Fitting a helical minibinder to a NifU N-terminal domain

How can a small protein grip a surface where greasy side chains sit right beside charges and exposed backbone? That was the chemical problem at this site, which offered leucines, isoleucines and a tyrosine among acidic, basic and amide groups. The target was a NifU N-terminal domain-containing protein from Acidobacteriota, part of the NIF system for iron-sulfur cluster assembly. Every structure and outcome here was a computational prediction, and none came from an assay.

The target sequence was: MNIDPIYQEVILDHYKNPRNCKDIEGISEKGHNASCGDKVEVIAKIEGDKIEDLSVCTKGCAICTASGSIMSEKVKGMNVKEVEEFIEKVKKYLKGELPEDEFKDIFELQALSGVRKLPVRIKCALLPWITLENTLKQNK

The starting binder, 84 residues long, was: SELEELLEAFLEINGENSERLRKLKEEIQRARREGKRREAYEAYSELFWEVAASPPDREEDQEIQERLLEALREEMKELIRALQ

This is the structural model for those sequences.
Amino acid sequence: MNIDPIYQEVILDHYKNPRNCKDIEGISEKGHNASCGDKVEVIAKIEGDKIEDLSVCTKGCAICTASGSIMSEKVKGMNVKEVEEFIEKVKKYLKGELPEDEFKDIFELQALSGVRKLPVRIKCALLPWITLENTLKQNK
Amino acid sequence: SELEELLEAFLEINGENSERLRKLKEEIQRARREGKRREAYEAYSELFWEVAASPPDREEDQEIQERLLEALREEMKELIRALQ
């Protein structure tokens, strides 16, 4: 029975204490959700084929903020190609195209699962991931 | 209660989503009256996500939103203890 409110605790923690919003040099992209006003800026410092450092700053709803914060912790240090594949998997998950337990071993991503019930609001959770995807396309 | 006061304050500032939020409030009230703790928990959970997904218009709205999310989480914790 999957009714433990610990997911809500994760969302609140990342909303109140966003990770990795900082001033760094790197390739950057801004994302904007015109319908709700959420804004995200991603700065990625890429060395070779890896994300060496990452900044994700948000101004928006609690879901957008928490999603960006979680993303920043999970992808920092990863290979760029692995991150691109991971982003596609996360996008499918949030849209409900993968099983709810797909990320059972990545607790913070599973904490975002509640947005899957809110089709209009899925884009709030997606915006940081789409913005990072666009940032990485600049590196080509 | 503090939860109800926060929810009403949030409803006043969130006109775009107010119909859905009021429906959830009614579902919670009905489930509580009928002793249906699991149904109340599910409705509180859905309300949490709807509130969390709402875009803030003003700095004041962020505080109301944050406090409401905290109150909802606390209510859910209380209900889950009662279900065990």
């Amino acid at each position: 029975m999957n009714i433990d409110p610990i997911y809500q605790e994760v969302i609140l923690d990342h909303y109140k204490n966003p990770r990795n919003c900082k001033d760094i040099e790197g390739i950057s992209e801004k994302g904007h959700n015109a319908s709700c006003g959420d804004k995200v800026e991603v700065i990625a410092k890429i060395e070779g084929d890896k994300i060496e450092d990452l900044s994700v700053c948000t101004k928006g709803c609690a879901i957008c903020t928490a999603s960006g914060s979680i993303m920043s912790e999970k992808v920092k240090g990863m290979n760029v190609k692995e991150v691109e594949e991971f982003i596609e998997k996360v996008k499918k998950y949030l849209k409900g195209e993968l099983p709810e337990d797909e990320f059972k071993d990545i607790f913070e991503l599973q904490a975002l699962s509640g947005v899957r019930k809110l089709p209009v609001r899925i884009k709030c959770a997606l915006l940081p991931w789409i913005t990072l995807e666009n940032t990485l396309k600049q590196n080509k | 209660s503090e939860l109800e006061e926060l929810l009403e304050a949030f409803l006043e500032i969130n006109g775009e989503n107010s119909e859905r939020l009021r429906k959830l409030k009614e579902e919670i009230q009905r489930a509580r009256r009928e002793g249906k703790r699991r149904e109340a928990y599910e409705a509180y959970s859905e309300l949490f996500w709807e509130v969390a997904a709402s875009p803030p218009d003003r700095e004041e709205d962020q505080e109301i939103q944050e406090r409401l999310l905290e109150a909802l989480r606390e209510e859910m914790k209380e209900l889950i203890r009662a279900l065990q």

The binder met the target mainly through its third and fourth helices. Helix 3 placed F48 against the target's Q8, I11 and L12, and W49 among its I11, I63, A111, L112, G114 and L118. Helix 4 ran along the target's P5, E9, L12, Y15 and K16. Each variant was compared with the baseline, meaning the best design up to that point, and all edits were made in the binder.

We begin with R38Y/F48Y/E66H, which ranked far worse than the start. The complex could not be modelled with confidence. The edit at 48 added a hydroxyl to a ring lying against the target's I11 and L12, where a polar group may have been costly, but the other two edits could also have been responsible.

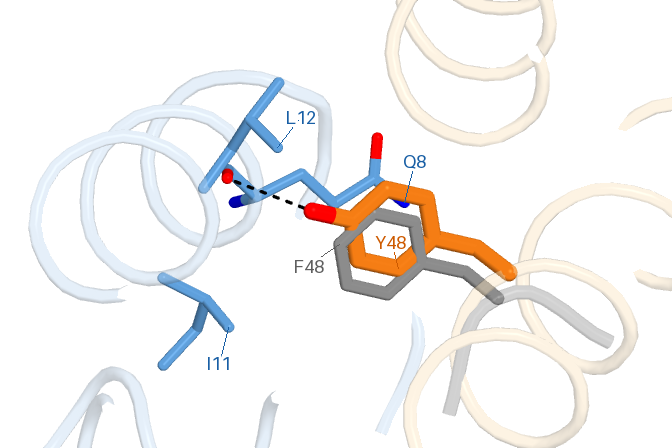
F48Y beside target Q8, I11 and L12, with the old side chain gray, the new one orange and target residues blue, as in all the close-ups. Each close-up shows one of several predicted models, with close polar atoms joined by dashes; the text counts only contacts that most of the models share.

L69I, on its own, ranked worse. Isoleucine still touched the target's L12, but binder A52 lost its backbone hydrogen bond and packing with target I63, and binder E66 left target Y15. Moving the branch closer to the backbone may have shifted how the helices sat.

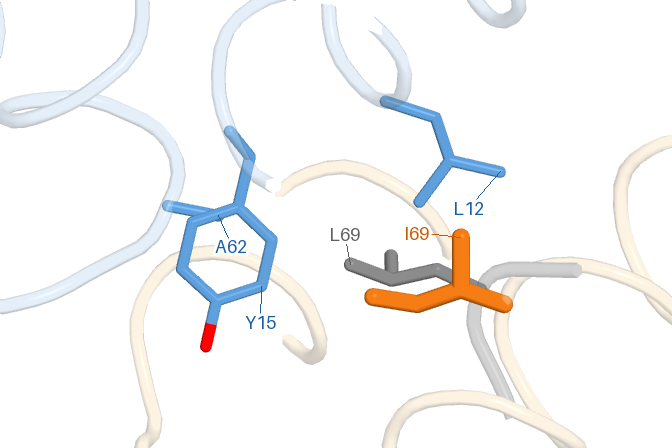
L69I with target L12, Y15 and A62.

With E66A, the ranking stayed about level. The glutamate had rested against the target's Y15, whereas alanine only grazed Y15 and L12. Apparently that glutamate had contributed little on balance.

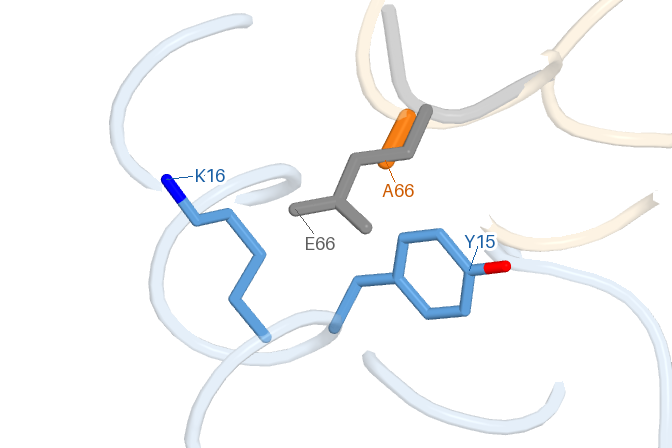
E66A with target Y15 and K16.

The variant E42A/A52S/S54N/L69Q came out far worse, and no reliable binding arrangement emerged. Binder A52 had nestled against target I63, and binder L69 against target L12. Making both polar plausibly weakened those greasy contacts, though no edit was isolated.

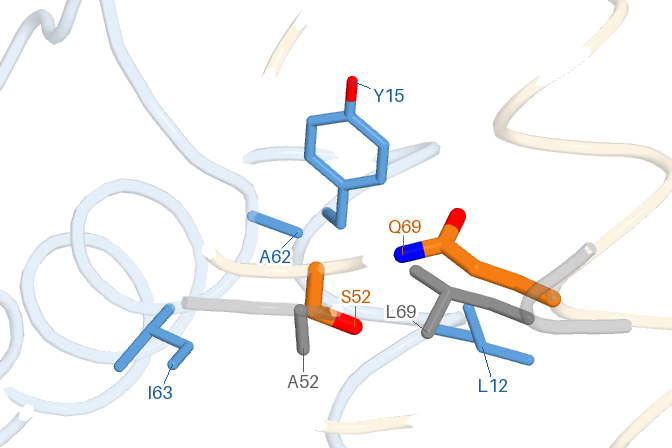
A52S and L69Q with target L12, Y15, A62 and I63.

W49E also ranked far worse, leaving the binder's placement uncertain. Here a single edit was responsible. The tryptophan had occupied a largely nonpolar hollow around the target's I11, I63 and L118. Glutamate would have filled less of it, and burying a carboxylate means stripping away water that the charge holds tightly.

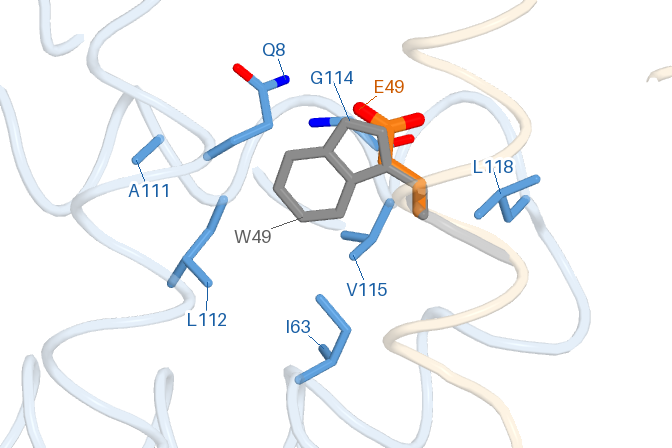
W49E with target Q8, I63, A111, L112, G114, V115 and L118.

Next came A52L/A53S/E70Q, which ranked worse. Leucine at 52 reached the target's I11, but the backbone hydrogen bonds from that position to target A62 and I63 disappeared. Serine at 53 kept the backbone bond to target R121, while glutamine at 70 gave up both the salt bridge to target K16 and the contact with L12. Either crowding at 52 or the missing charge could have accounted for the decline.

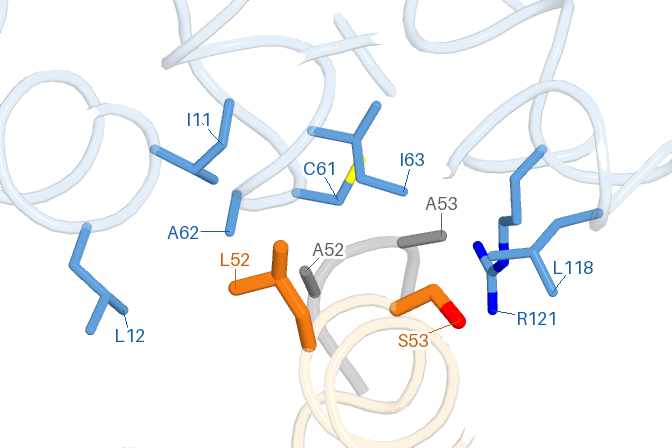
A52L and A53S with target I11, L12, C61, A62, I63, L118 and R121.

W49Y ranked far better and became the baseline. Tyrosine touched less of the hollow than tryptophan had, retaining the target's I63 and G114, but it made a hydrogen bond to the backbone of target A111. Elsewhere, binder S54 and E66 gained hydrogen bonds to target R121 and Y15, while binder K77 lost its salt bridge to target E9. A smaller ring with a polar tip seemed to suit a hollow lined partly by backbone. Notice that a longer list of neighbours had not meant a better fit.

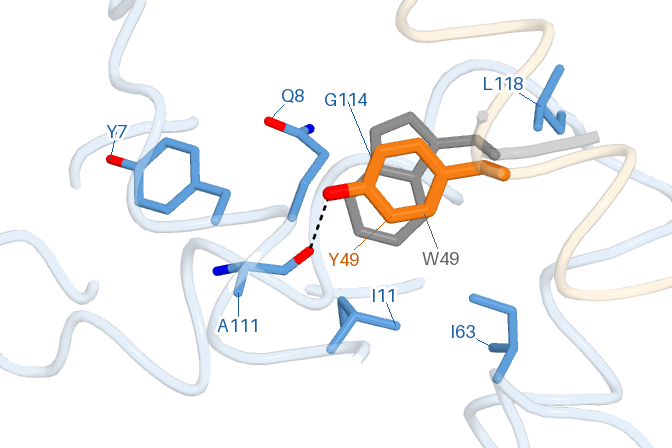
W49Y with target Y7, Q8, I11, I63, A111, G114 and L118.

On that background, S45T/P55V/Q62R/R73I ranked better, and all four edits were carried forward. Threonine at 45 met the target's M1, and valine at 55 extended a loop contact from target C61 to G60. Binder position 62 had made no lasting contact, but as arginine it lay against target Y15 and hydrogen-bonded to its backbone. Isoleucine at 73 covered the same target Q8, E9 and L12 as the arginine before it, using a compact nonpolar side chain. The credit belonged to the set.

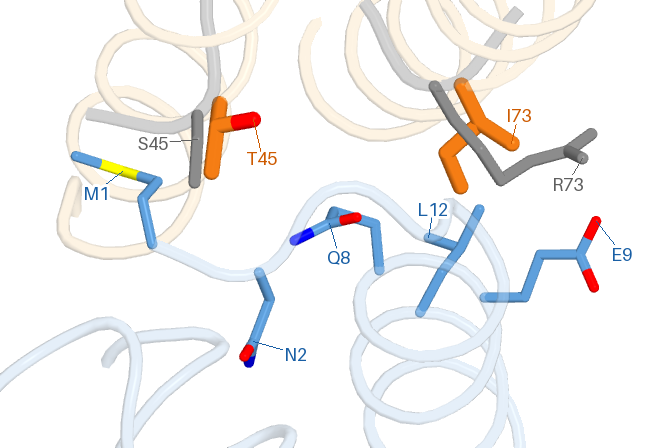
R73I and S45T with target M1, N2, Q8, E9 and L12.

For E42R/F48E/E66F/K77A, the ranking was far worse, with no trustworthy model of the complex. The variant put a charge where binder F48 had covered the target's I11, and removed the lysine that in this baseline again paired with target E9. Both were plausible liabilities, and they could not be separated.

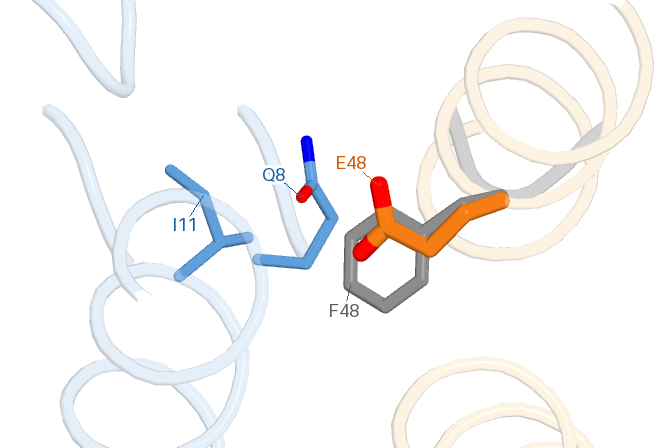
F48E with target Q8 and I11, the variant overlaid on the earlier design's pose.

Y41Q/F48W/E70F/M76F ranked far worse as well. The new rings all found target surface: tryptophan at 48 added L12, phenylalanine at 70 kept L12, and phenylalanine at 76 moved to I3 and P5. However, position 70 lost its salt bridge to target K16, which binder E66 took up, and position 41 lost its hydrogen bond to the backbone of target D4. Binder R62 and Q65 also lost their bonds to target Y15. Extra bulk may have disturbed these polar pairings.

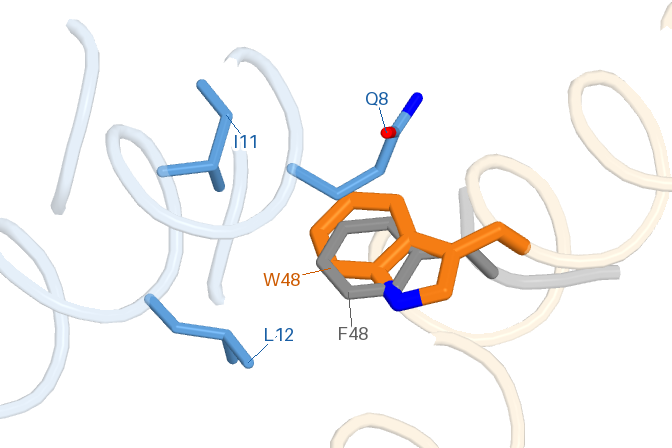
F48W with target Q8, I11 and L12.

T45V made no real difference to the ranking. Replacing the hydroxyl with a methyl left only glancing contact with the target's M1 and Q8, and binder R62 lost its backbone bond to target Y15. The hydroxyl appeared dispensable, but the baseline kept its threonine.

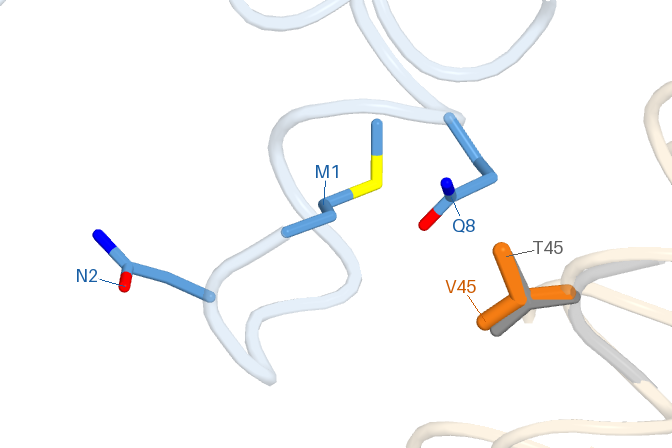
T45V with target M1, N2 and Q8.

The variant A53G/E66I/M76S ranked better and took over as baseline. Glycine at 53 exchanged packing against the target's R121 for a backbone hydrogen bond to it. Isoleucine at 66 settled against target L12, Y15 and K16, where glutamate had only brushed the last two. Serine at 76 touched target P5, whereas methionine had touched Q8, and binder Y49 gained target M1 and I11. Better nonpolar coverage at 66 was an attractive explanation, although the three edits were only tested together.

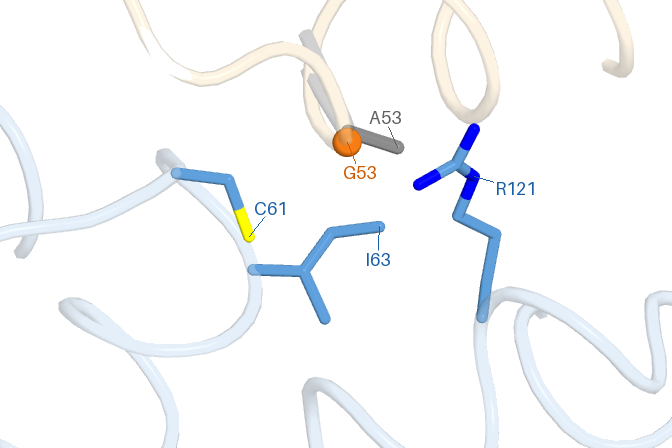
A53G with target C61, I63 and R121.

F48V/Y49K/I66M/L69K ranked far worse, and the prediction found no dependable way to dock it. Lysines replaced the tyrosine in the target's hollow and the leucine against target L12, while the ring at 48 was removed. Charge in those nonpolar settings was a likely cost, consistent with the glutamate tried earlier at 49.

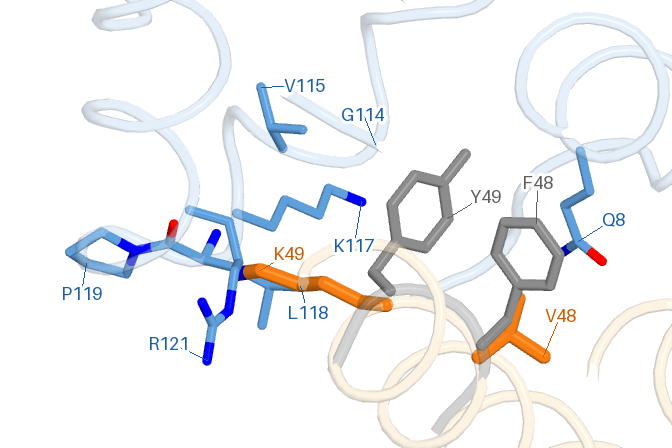
Y49K and F48V with target Q8, G114, V115, K117, L118, P119 and R121, the variant overlaid on the earlier design's pose.

Y41F/E42N/F48W ranked about even with the baseline and was not adopted. Without its hydroxyl, position 41 no longer hydrogen-bonded to the backbone of target I3, but the ring touched N2 and P5. Asparagine at 42 stayed by target M1, and tryptophan at 48 kept target Q8 and I11. The hydrogen bond from 41 did not seem essential.

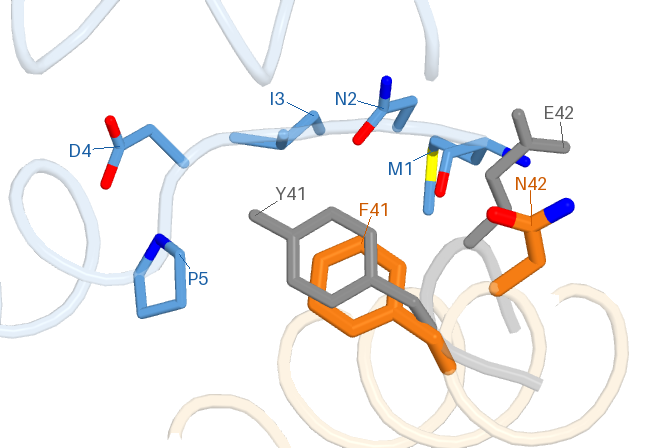
Y41F and E42N with target M1, N2, I3, D4 and P5.

The single edit F48L ranked worse. Leucine kept the target's Q8 but no longer reached I11, and binder A52 lost its backbone bond to target I63. Being nonpolar was apparently not enough at this position, where the reach of an aromatic ring seemed to matter.

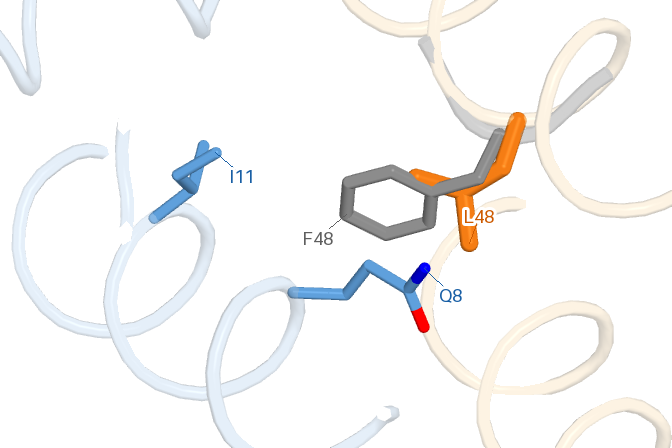
F48L with target Q8 and I11.

After Y41L/E42D/E59P, the ranking was essentially unchanged, so the baseline stood. Leucine at 41 let go of the target, while aspartate at 42 added a hydrogen bond to the backbone of target M1. Position 59 made no persistent contact as either glutamate or proline. The edge near the target's N-terminus looked tolerant, though a gain could have masked a loss.

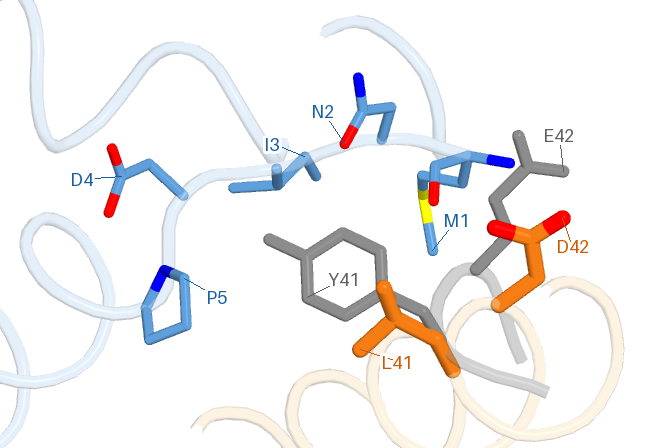
Y41L and E42D with target M1, N2, I3, D4 and P5.

L69I, now made on this baseline, ranked about the same. Both side chains touched the target's L12, and this time no contacts were lost elsewhere. The local contact did not explain why the edit had cost something earlier, so its effect probably depended on the surrounding design.

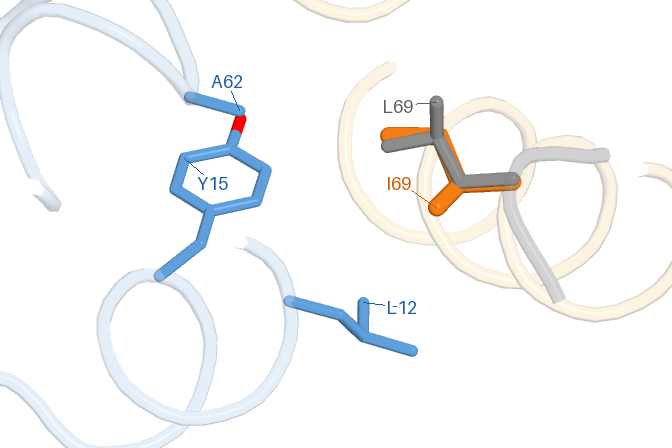
L69I with target L12, Y15 and A62.

F48W alone also left the ranking about where it was. Tryptophan covered the target's Q8 and I11 as phenylalanine had, although binder Y49 lost touch with target I11 and V115. The larger ring was tolerated here without offering an advantage.

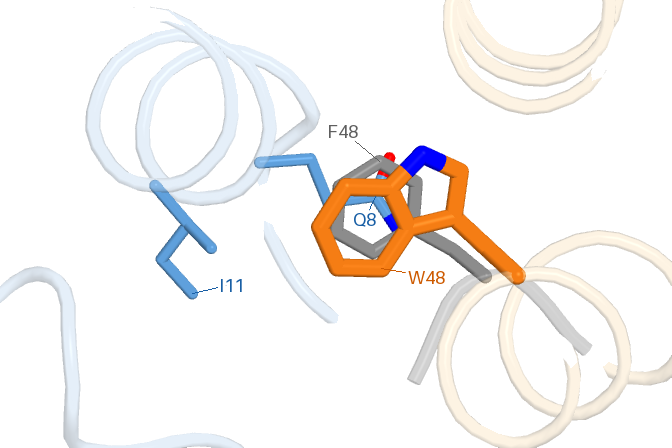
F48W with target Q8 and I11.

The best design overall therefore carried S45T/W49Y/A53G/P55V/Q62R/E66I/R73I/M76S. It ranked far better than the start, and its interface was predicted with confidence.

Its sequence was: SELEELLEAFLEINGENSERLRKLKEEIQRARREGKRREAYEAYTELFYEVAGSVPDREEDREIQIRLLEALIEESKELIRALQ

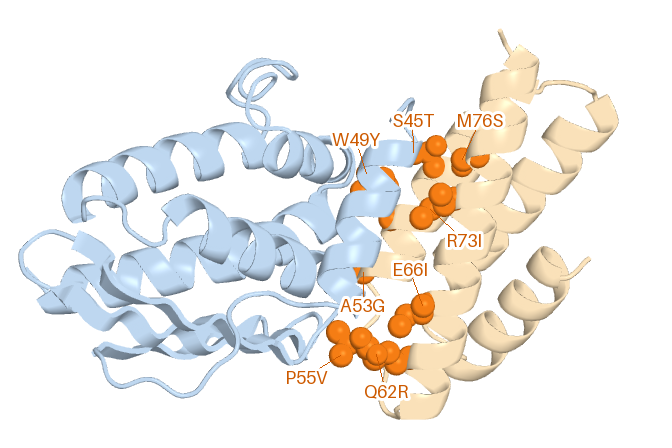
The whole final complex, with the target pale blue, the binder pale orange and the side chains that differ from the start as orange spheres.

So what did this target want from a binder? The predictions favored an aromatic pair on helix 3: tyrosine at 49 in the hollow by the target's G114 and L118, and phenylalanine or tryptophan at 48 over its Q8 and I11. They also favored designs with small residues at 52 and 53, whose backbone could bond to the target's A62, I63 and R121.

On helix 4, the preferred design covered target L12 with aliphatic side chains at 66, 69 and 73. Around them, binder R62 and Q65 hydrogen-bonded to target Y15, and binder E70 and K77 paired with target K16 and E9. Support for these positions came mostly from grouped edits, so it was less direct. Binder positions 41, 42 and 45 looked comparatively forgiving.

The clearest things to avoid, by these predictions, were a charge at 49 and a smaller nonaromatic side chain at 48. More tentatively, they argued against polar residues at 69, bulk at 52 and giving up the salt bridges beside the nonpolar patch.